Redesigning an antibody against an actinomycete dihydroorotate dehydrogenase

The surface this antibody Fv covers is one face of a helix, with neighbouring strands and loops, on a dihydroorotate dehydrogenase sequence from Actinomycetes. Every structure and binding outcome here is computed, not measured.

Target: MDGVELEYQRLYLPPGTDRRAAVQILTMHAEFGHWELERLRLFPDGSRRVVLRRRRRPGGLPGYLPT

Starting antibody: VH: QVQLQQSGAELVKPGASVKLSCKASGYSNNYYVIQWVKQRPGQGLEWIGEIFMFTIITNYNQKFKGKATLTVDTSSSTAYMQLSSLTSEDSAVYYCANFTSVAAYWGQGTTLTVSS VL: DVVMTQTPLSLPVSLGDQASISCRSSQSLLDSNGNNKLHWYLQKPGQSPKLLIYKASNRASGVPDRFSGSGSGTDFTLKISRVEAEDLGVYFCSQYQQLPMTFGGGTKLEIK

Predicted structure:
């Protein structure tokens, strides 16, 4: 598809970030940054490594991926 | 109570830079977004960009890339916007805000006057 | 960018009248959950904007029930059933369905 490019952002959520906090953080990035969850790995120490993705629109700003 | 307290009015000369601040209080955590909005007299509102207070990720309106730089100091819950290479076009009231899907919190605004 | 078009630009009314303000978007503001990502604000002279209606139709806390929002997709309406003197100011719609967030040009409510 012409004009559809993806961009990725990695996040580190430290130990002590419980499930509710992680949901709140990811929801804010989705709703106001248009980031969608690509992958999340929870490690034994309670930390999470997250990969977010979003569509890069022509004209430079991101949009939600087509559903 | 959530409050966004902005720095005071600025009078600056063309070509200079200025750094505006927005101190957040009343939040139970730093899992929120601070957004910046420009309002010139008799004109509408323009979204400049946003910064996520926890992750420090920024998103800019293309119109303001190179003009505005957003940063945070998480220890003081303070967001900053630096405006560079100022011209008379930058004279405006600047708001910081936290928009959510069910609420909106606005700072009181900072008036910037760029005058020779 | 999503263009937000408000009409009218100026709306003179008498106290007690109904007022109606239109906001149209160049693209649908309806998300996959069925929410319209549109808010309405009132900015009184010398003040920062205040939220009136969130998600097109929900009154914000402390907002009188004479304010109501309706519409979906691209066409939205704010109504004031009985205008009071304290309703004076400029009304804005805003969208957060896409970045950059964008605002309507405003409607100035004036008491005759």
């Amino acid at each position: 598809m012409d004009g559809v490019e993806l961009e990725y952002q990695r996040l580190y959520l430290p130990p002590g970030t419980d499930r509710r906090a992680a949901v709140q953080i990811l929801t804010m990035h989705a709703e106001f940054g248009h980031w969608e969850l690509e992958r999340l790995r929870l490690f034994p120490d309670g930390s999470r490594r997250v990969v977010l993705r979003r569509r890069r629109r022509p004209g430079g700003l991101p949009g939600y991926l087509p559903t | 109570q959530v409050q966004l307290q902005q720095s005071g009015a600025e009078l600056v000369k063309p070509g200079a830079s200025v750094k505006l601040s927005c101190k957040a209080s009343g939040y139970s955590n730093n899992y929120y977004v601070i957004q910046w909005v420009k309002q010139r007299p008799g004109q509408g509102l323009e979204w400049i960009g946003e910064i996520f207070m926890f992750t420090i990720i920024t998103n800019y309106n293309q119109k303001f890339k190179g003009k505005a730089t957003l940063t945070v100091d998480t220890s003081s819950s303070t967001a900053y916007m630096q405006l560079s290479s100022l011209t008379s076009e930058d004279s405006a009231v600047y708001y910081c805000a936290n928009f959510t899907s069910v609420a909106a919190y606005w700072g009181q605004g900072t008036t910037l006057t760029v005058s020779s | 960018d999503v263009v937000m078009t408000q009409t009218p630009l100026s709306l003179p009314v008498s106290l007690g009248d109904q007022a109606s303000i239109s906001c149209r978007s160049s693209q649908s503001l309806l998300d996959s959950n069925g929410n319209n990502k549109l808010h309405w604000y009132l900015q009184k002279p010398g003040q920062s904007p205040k939220l009136l209606i969130y998600k097109a139709s929900n009154r914000a806390s402390g907002v009188p029930d004479r304010f109501s929002g309706s519409g979906s997709g691209t066409d939205f309406t704010l109504k004031i059933s009985r205008v009071e003197a304290e309703d004076l100011g400029v009304y804005f719609c805003s969208q957060y369905q896409q970045l950059p967030m964008t605002f309507g040009g405003g409607t100035k409510l004036e008491i005759k």

H: and L: mark the antibody's heavy and light chains, and unprefixed residues belong to the target. Numbering runs sequentially along each chain. Each mutant is compared with the parent, the best design so far.

What is H:Ile56Arg likely to do to binding? Likely nothing. Neither side chain at this CDR-H2 position keeps steady contact with the target, which may be why the added charge is tolerated. The starting antibody remains the parent.

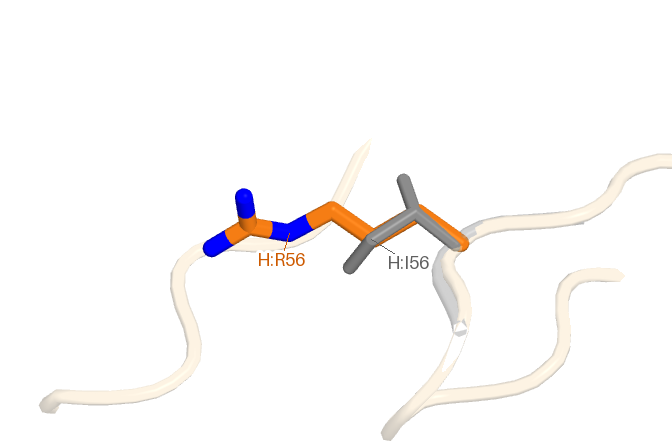
H:Ile56Arg, with the old side chain gray and the new one orange; target residues, blue in these close-ups, are too distant to appear. These views use one predicted model apiece and draw its polar contacts as dashes; the text counts only contacts that most of the models share.

After H:Phe52Gln/H:Ile57Met, how well does the antibody bind? Probably far less well. In the parent's CDR-H2, H:Phe52 rests against Met28, His29, Phe32 and Gly33, and H:Ile57 against Gln9 and Leu11. The mutant cannot be placed reliably on the target. Trading a ring for a polar amide is a plausible cause, but the two edits cannot be separated.

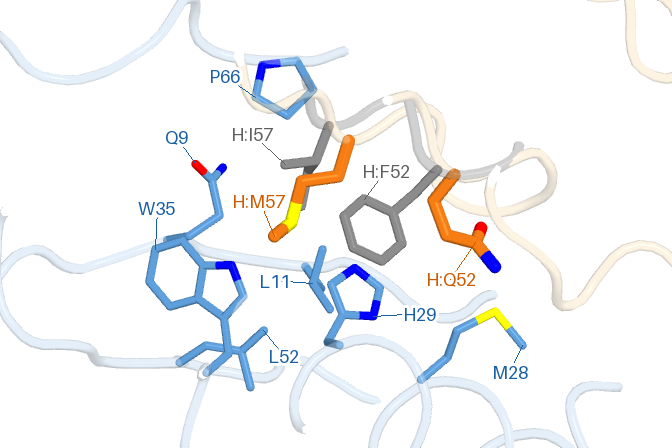
H:Phe52Gln/H:Ile57Met, shown with target residues including Gln9, Leu11, Met28 and His29.

In what direction, if any, would H:Ile56Arg/H:Phe99Tyr move binding? Upward, by prediction. In CDR-H3, H:Phe99 only grazes Phe32, whereas the tyrosine settles against it, and H:Val33 joins in. The arginine still has no steady partner and was neutral alone, so the gain probably comes from the tyrosine enclosing Phe32 more fully. Both edits enter the parent.

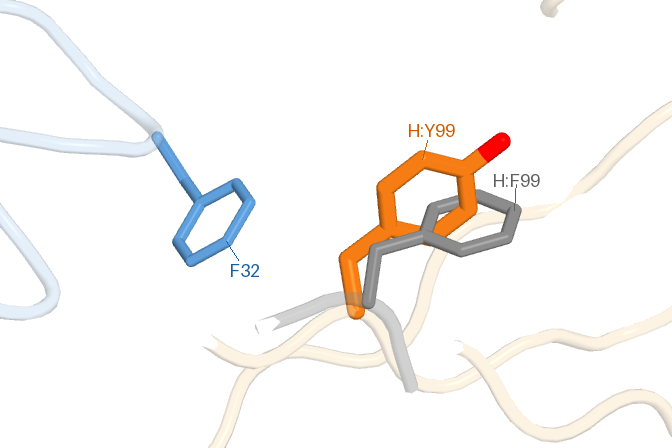
H:Phe99Tyr, shown with the target's Phe32.

What happens to affinity with H:Tyr32Glu/H:Thr55Phe? It is predicted to stay about level. The light touch of H:Tyr32, in CDR-H1, on Met28 disappears. H:Thr55 contacts Leu11 and hydrogen-bonds to His29, while phenylalanine gives up that bond and spreads over Leu11, Leu13, Ile25 and His29. The extra nonpolar contact may offset the losses. Neither edit is kept.

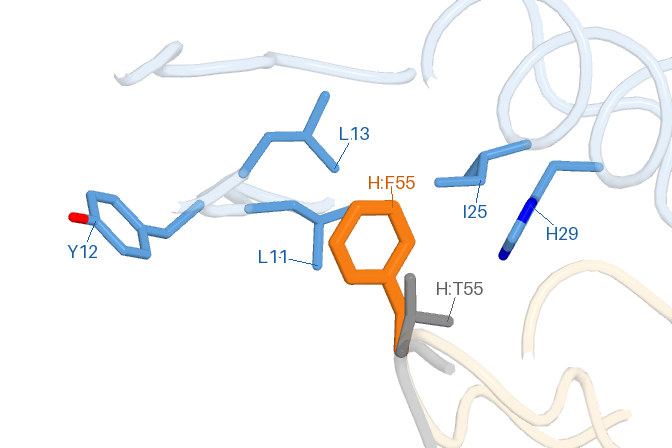
H:Thr55Phe, shown with the target's Leu11, Leu13, Ile25 and His29.

What does H:Thr55Ser/L:Asp31Ser do to binding? It strengthens predicted binding. H:Ser55 keeps the hydroxyl and the hydrogen bond to His29 but lets go of Leu11, and H:Ile57 trades Leu11 for Trp35. Position L:31, in CDR-L1, has no steady contact before or after. The contacts do not show which edit helps, and both are carried forward.

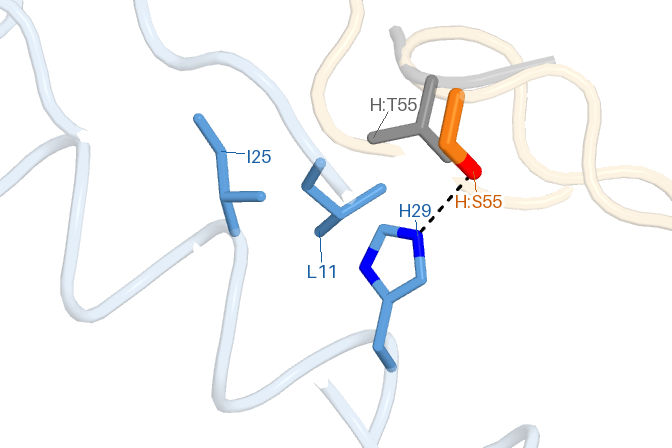
H:Thr55Ser, shown with the target's Leu11, Ile25 and His29.

What is H:Phe54Ile/L:Lys37Leu likely to do to binding? Likely diminish it. H:Phe54 spans Leu13 and Ile25, but isoleucine reaches only Ile25. Either residue at L:37 merely brushes Glu31, though leucine has no charge to complement it. CDR-L3 also loses contact with Leu61 and Tyr64. Either edit could be responsible, and the parent stands.

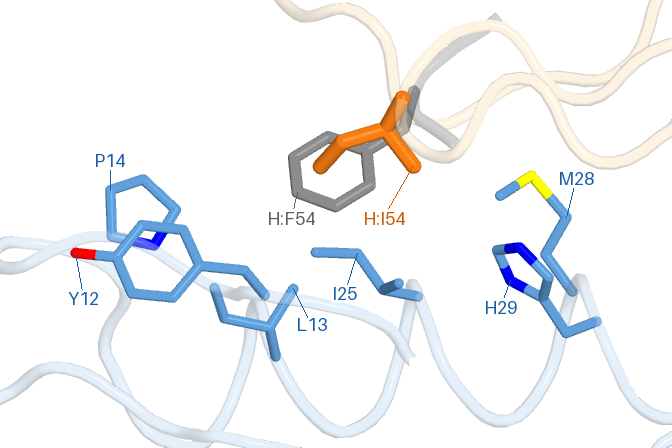
H:Phe54Ile, shown with target residues including Leu13, Pro14 and Ile25.

After H:Tyr31Lys, how well does the antibody bind? Probably about as well as before. Both residues at this CDR-H1 position lie along Ala21, Gln24 and Ile25, suggesting that lysine's long carbon chain can stand in for the ring. Elsewhere, a salt bridge from L:Lys55 to Glu31 appears and the hydrogen bond from L:Gln97 to Tyr64 goes. The tyrosine stays.

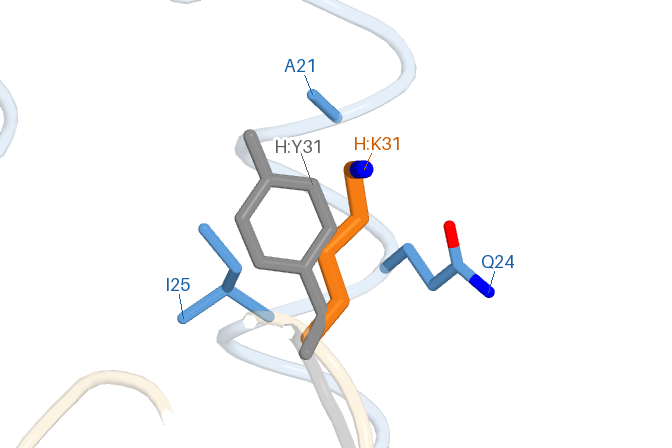
H:Tyr31Lys, shown with the target's Ala21, Gln24 and Ile25.

Which way, if any, would L:Pro100Ile move binding? In the prediction, it stays put. The CDR-L3 proline leans on Leu61, while isoleucine only skims Arg57. Neighbouring L:Leu99 also leaves Leu61 and picks up Gly33. Contact with Leu61 therefore seems dispensable, and the parent is unchanged.

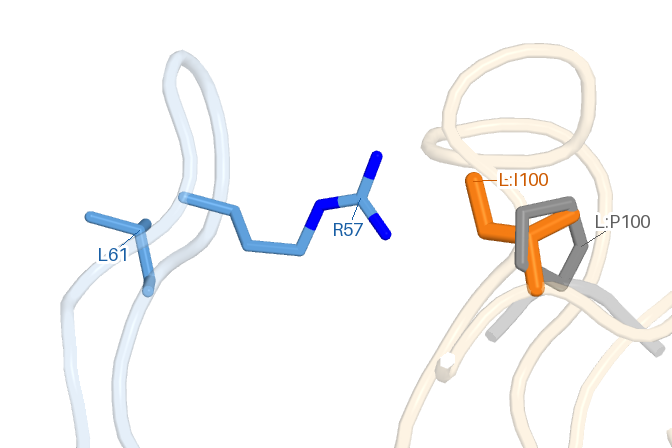
L:Pro100Ile, shown with the target's Arg57 and Leu61.

What happens to affinity with H:Phe52Ile? Predicted affinity falls sharply. Isoleucine still meets Met28, His29 and Phe32 but misses Gly33, and the antibody shifts on the target. H:Tyr99 and L:Tyr96 both come off Phe32, and new contacts elsewhere do not compensate. Being nonpolar is apparently not enough here: a broad, flat ring may be needed to seat the antibody on the helix. The edit is dropped.

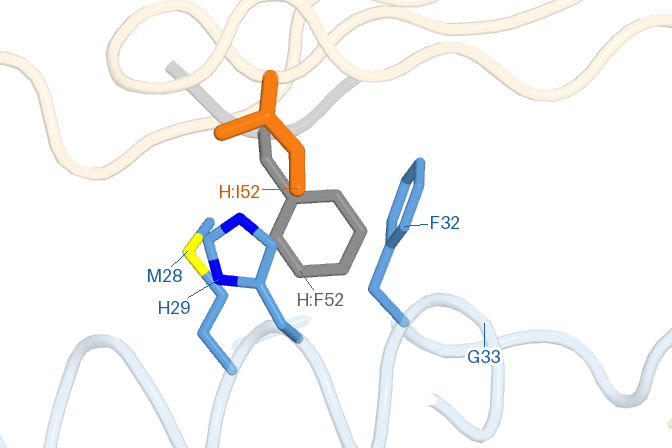
H:Phe52Ile, shown with the target's Met28, His29, Phe32 and Gly33.

What does H:Met53Pro do to binding? It improves it in the model. Neither residue holds a steady target contact, so the effect is presumably indirect, with proline perhaps stiffening CDR-H2 between H:Phe52 and H:Phe54. H:Val33 gains Met28, while Glu31 gains a hydrogen bond from H:Ser101 and a salt bridge from L:Lys55. The bond from L:Gln97 to Tyr64 is lost. This mutant becomes the parent.

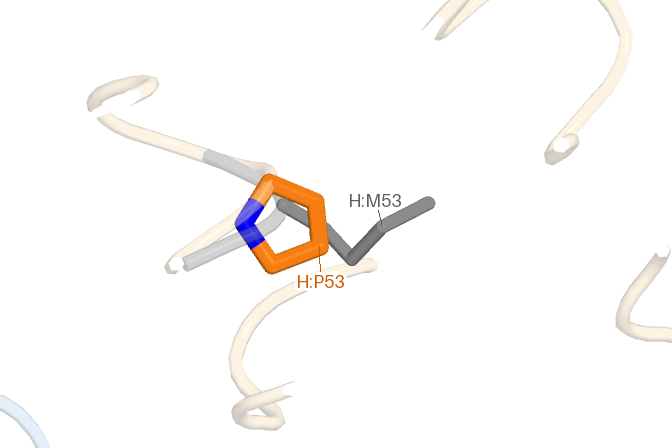
H:Met53Pro, with no target residue near enough to be drawn.

What is H:Phe52Glu/H:Asn59Met likely to do to binding? Likely diminish it greatly. No dependable bound arrangement emerges. Glutamate puts a charge where the ring covered a largely nonpolar patch, and methionine cannot reproduce the hydrogen bond from H:Asn59 to Arg54. The result fits the other replacements of H:Phe52, although the second edit may contribute. Both are discarded.

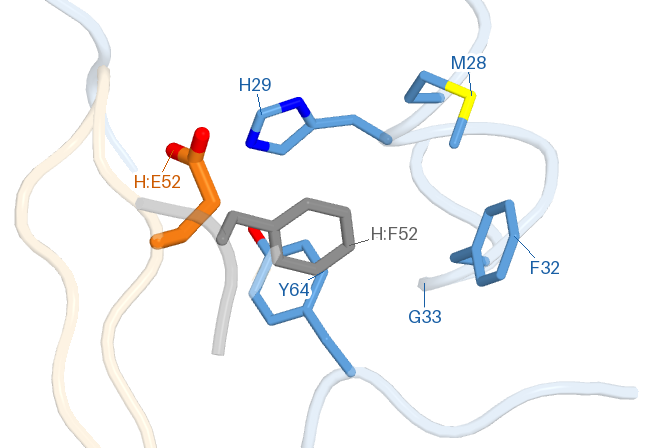
H:Phe52Glu, shown with target residues including Met28, His29, Phe32 and Gly33.

After L:Tyr96His, how well does the antibody bind? Probably much less well. This CDR-L3 tyrosine lies against Glu31 and Phe32 and hydrogen-bonds to Glu31. The smaller histidine makes only glancing contact with Phe32 and His34. Glu31 also loses its bonds to H:Ser101 and L:Lys55, while L:Lys37 switches from a backbone hydrogen bond to a salt bridge with it. Tyrosine's reach and hydroxyl seem to organize this cluster, and it is retained.

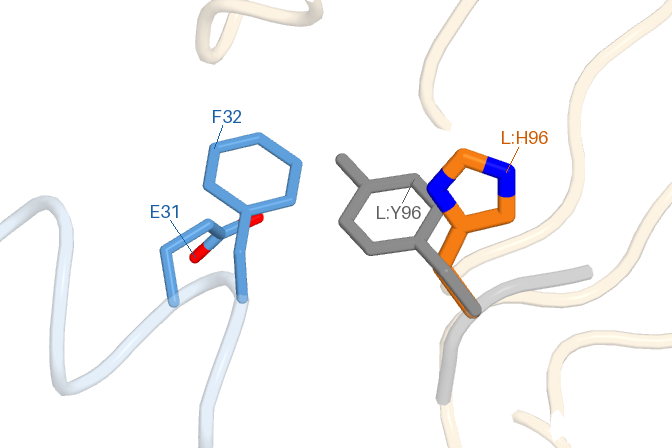
L:Tyr96His, shown with the target's Glu31 and Phe32.

In what direction, if any, would H:Ser55Thr/L:Tyr96Trp move binding? The prediction points downward. Threonine keeps the bond to His29 and regains Leu11, which H:Phe54 loses. Tryptophan covers Glu31 and Phe32 but makes no hydrogen bond to Glu31, and the one from H:Ser101 goes too. That again suggests a role for the tyrosine hydroxyl, though undoing the earlier serine edit may also cost something. The parent stays.

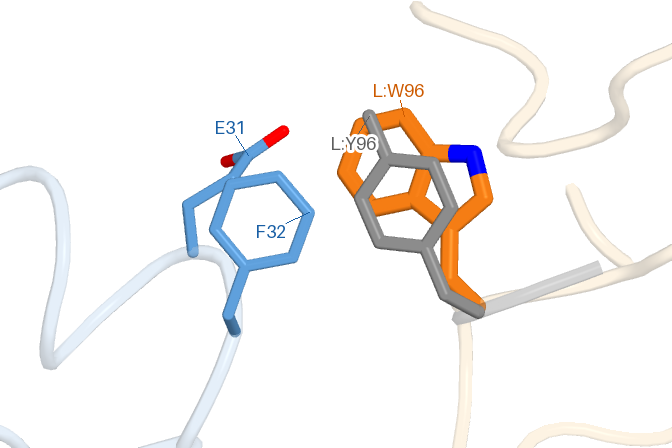
L:Tyr96Trp, shown with the target's Glu31 and Phe32.

What happens to affinity with H:Phe54Leu/H:Ile57Gly? It is expected to drop steeply. H:Phe54 now bridges Leu11, Leu13 and Ile25, but leucine retains only Ile25. H:Ile57 sits against Gln9 and Trp35, whereas glycine, lacking a side chain, scarcely reaches Gln9. Together they probably leave too much of the strand surface uncovered, though their shares are unknown. Neither is kept.

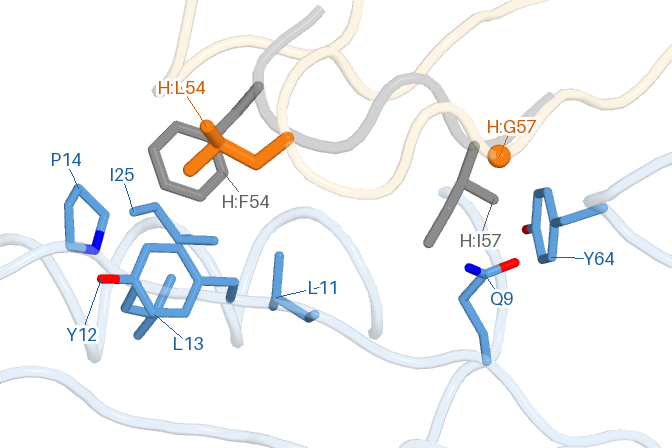
H:Phe54Leu/H:Ile57Gly, shown with target residues including Gln9, Leu11, Leu13 and Ile25.

What does H:Thr100Pro do to binding? It greatly weakens modelled binding. The CDR-H3 threonine has only faint contact with Met28 and Phe32, and proline has no steady contact, a small difference for so large an effect. Proline restricts the backbone and removes its amide hydrogen, which may distort the loop. Consistent with that, adjacent H:Ser101 loses its bond to Glu31, as does L:Lys55. The edit is dropped.

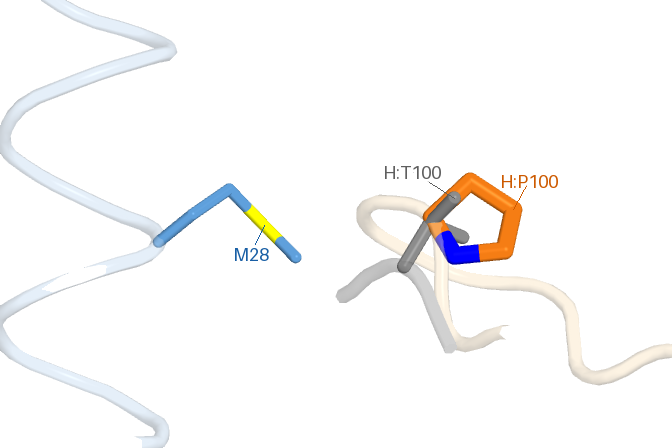
H:Thr100Pro, shown with the target's Met28.

The best design overall carries H:Met53Pro/H:Thr55Ser/H:Ile56Arg/H:Phe99Tyr/L:Asp31Ser. It is predicted to bind far better than the starting antibody, with a confidently modelled interface.

Final antibody: VH: QVQLQQSGAELVKPGASVKLSCKASGYSNNYYVIQWVKQRPGQGLEWIGEIFPFSRITNYNQKFKGKATLTVDTSSSTAYMQLSSLTSEDSAVYYCANYTSVAAYWGQGTTLTVSS VL: DVVMTQTPLSLPVSLGDQASISCRSSQSLLSSNGNNKLHWYLQKPGQSPKLLIYKASNRASGVPDRFSGSGSGTDFTLKISRVEAEDLGVYFCSQYQQLPMTFGGGTKLEIK

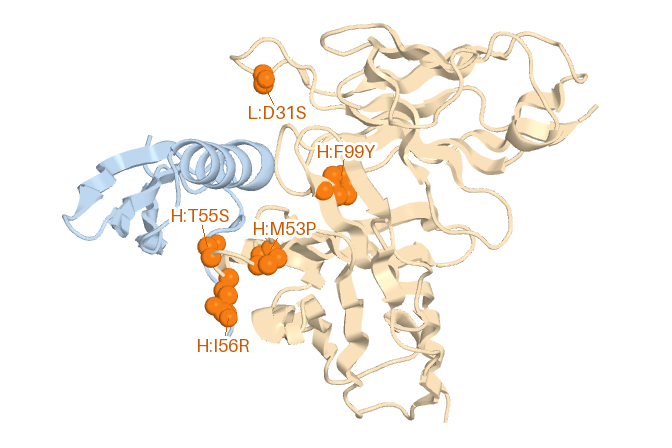
The final complex, with the target pale blue, the antibody pale orange and the side chains that differ from the start as orange spheres.

The predictions favor aromatic cover of the target's helix: phenylalanine at H:52 across Met28 to Gly33, and tyrosines at H:99 and L:96 against Phe32. They also favor polar partners for Glu31, supplied by L:Tyr96, H:Ser101, L:Lys37 and L:Lys55. Less certainly, because these positions changed only in pairs, they favor phenylalanine at H:54 over Leu11, Leu13 and Ile25, a nonpolar side chain at H:57 by Gln9 and Trp35, and serine at H:55 bonding to His29. Positions H:31, H:56 and L:100 tolerate the replacements tried. Proline is favored at H:53, which has no steady target contact. The changes to avoid are proline at H:100, loss of the ring at H:52 and replacement of the tyrosine at L:96.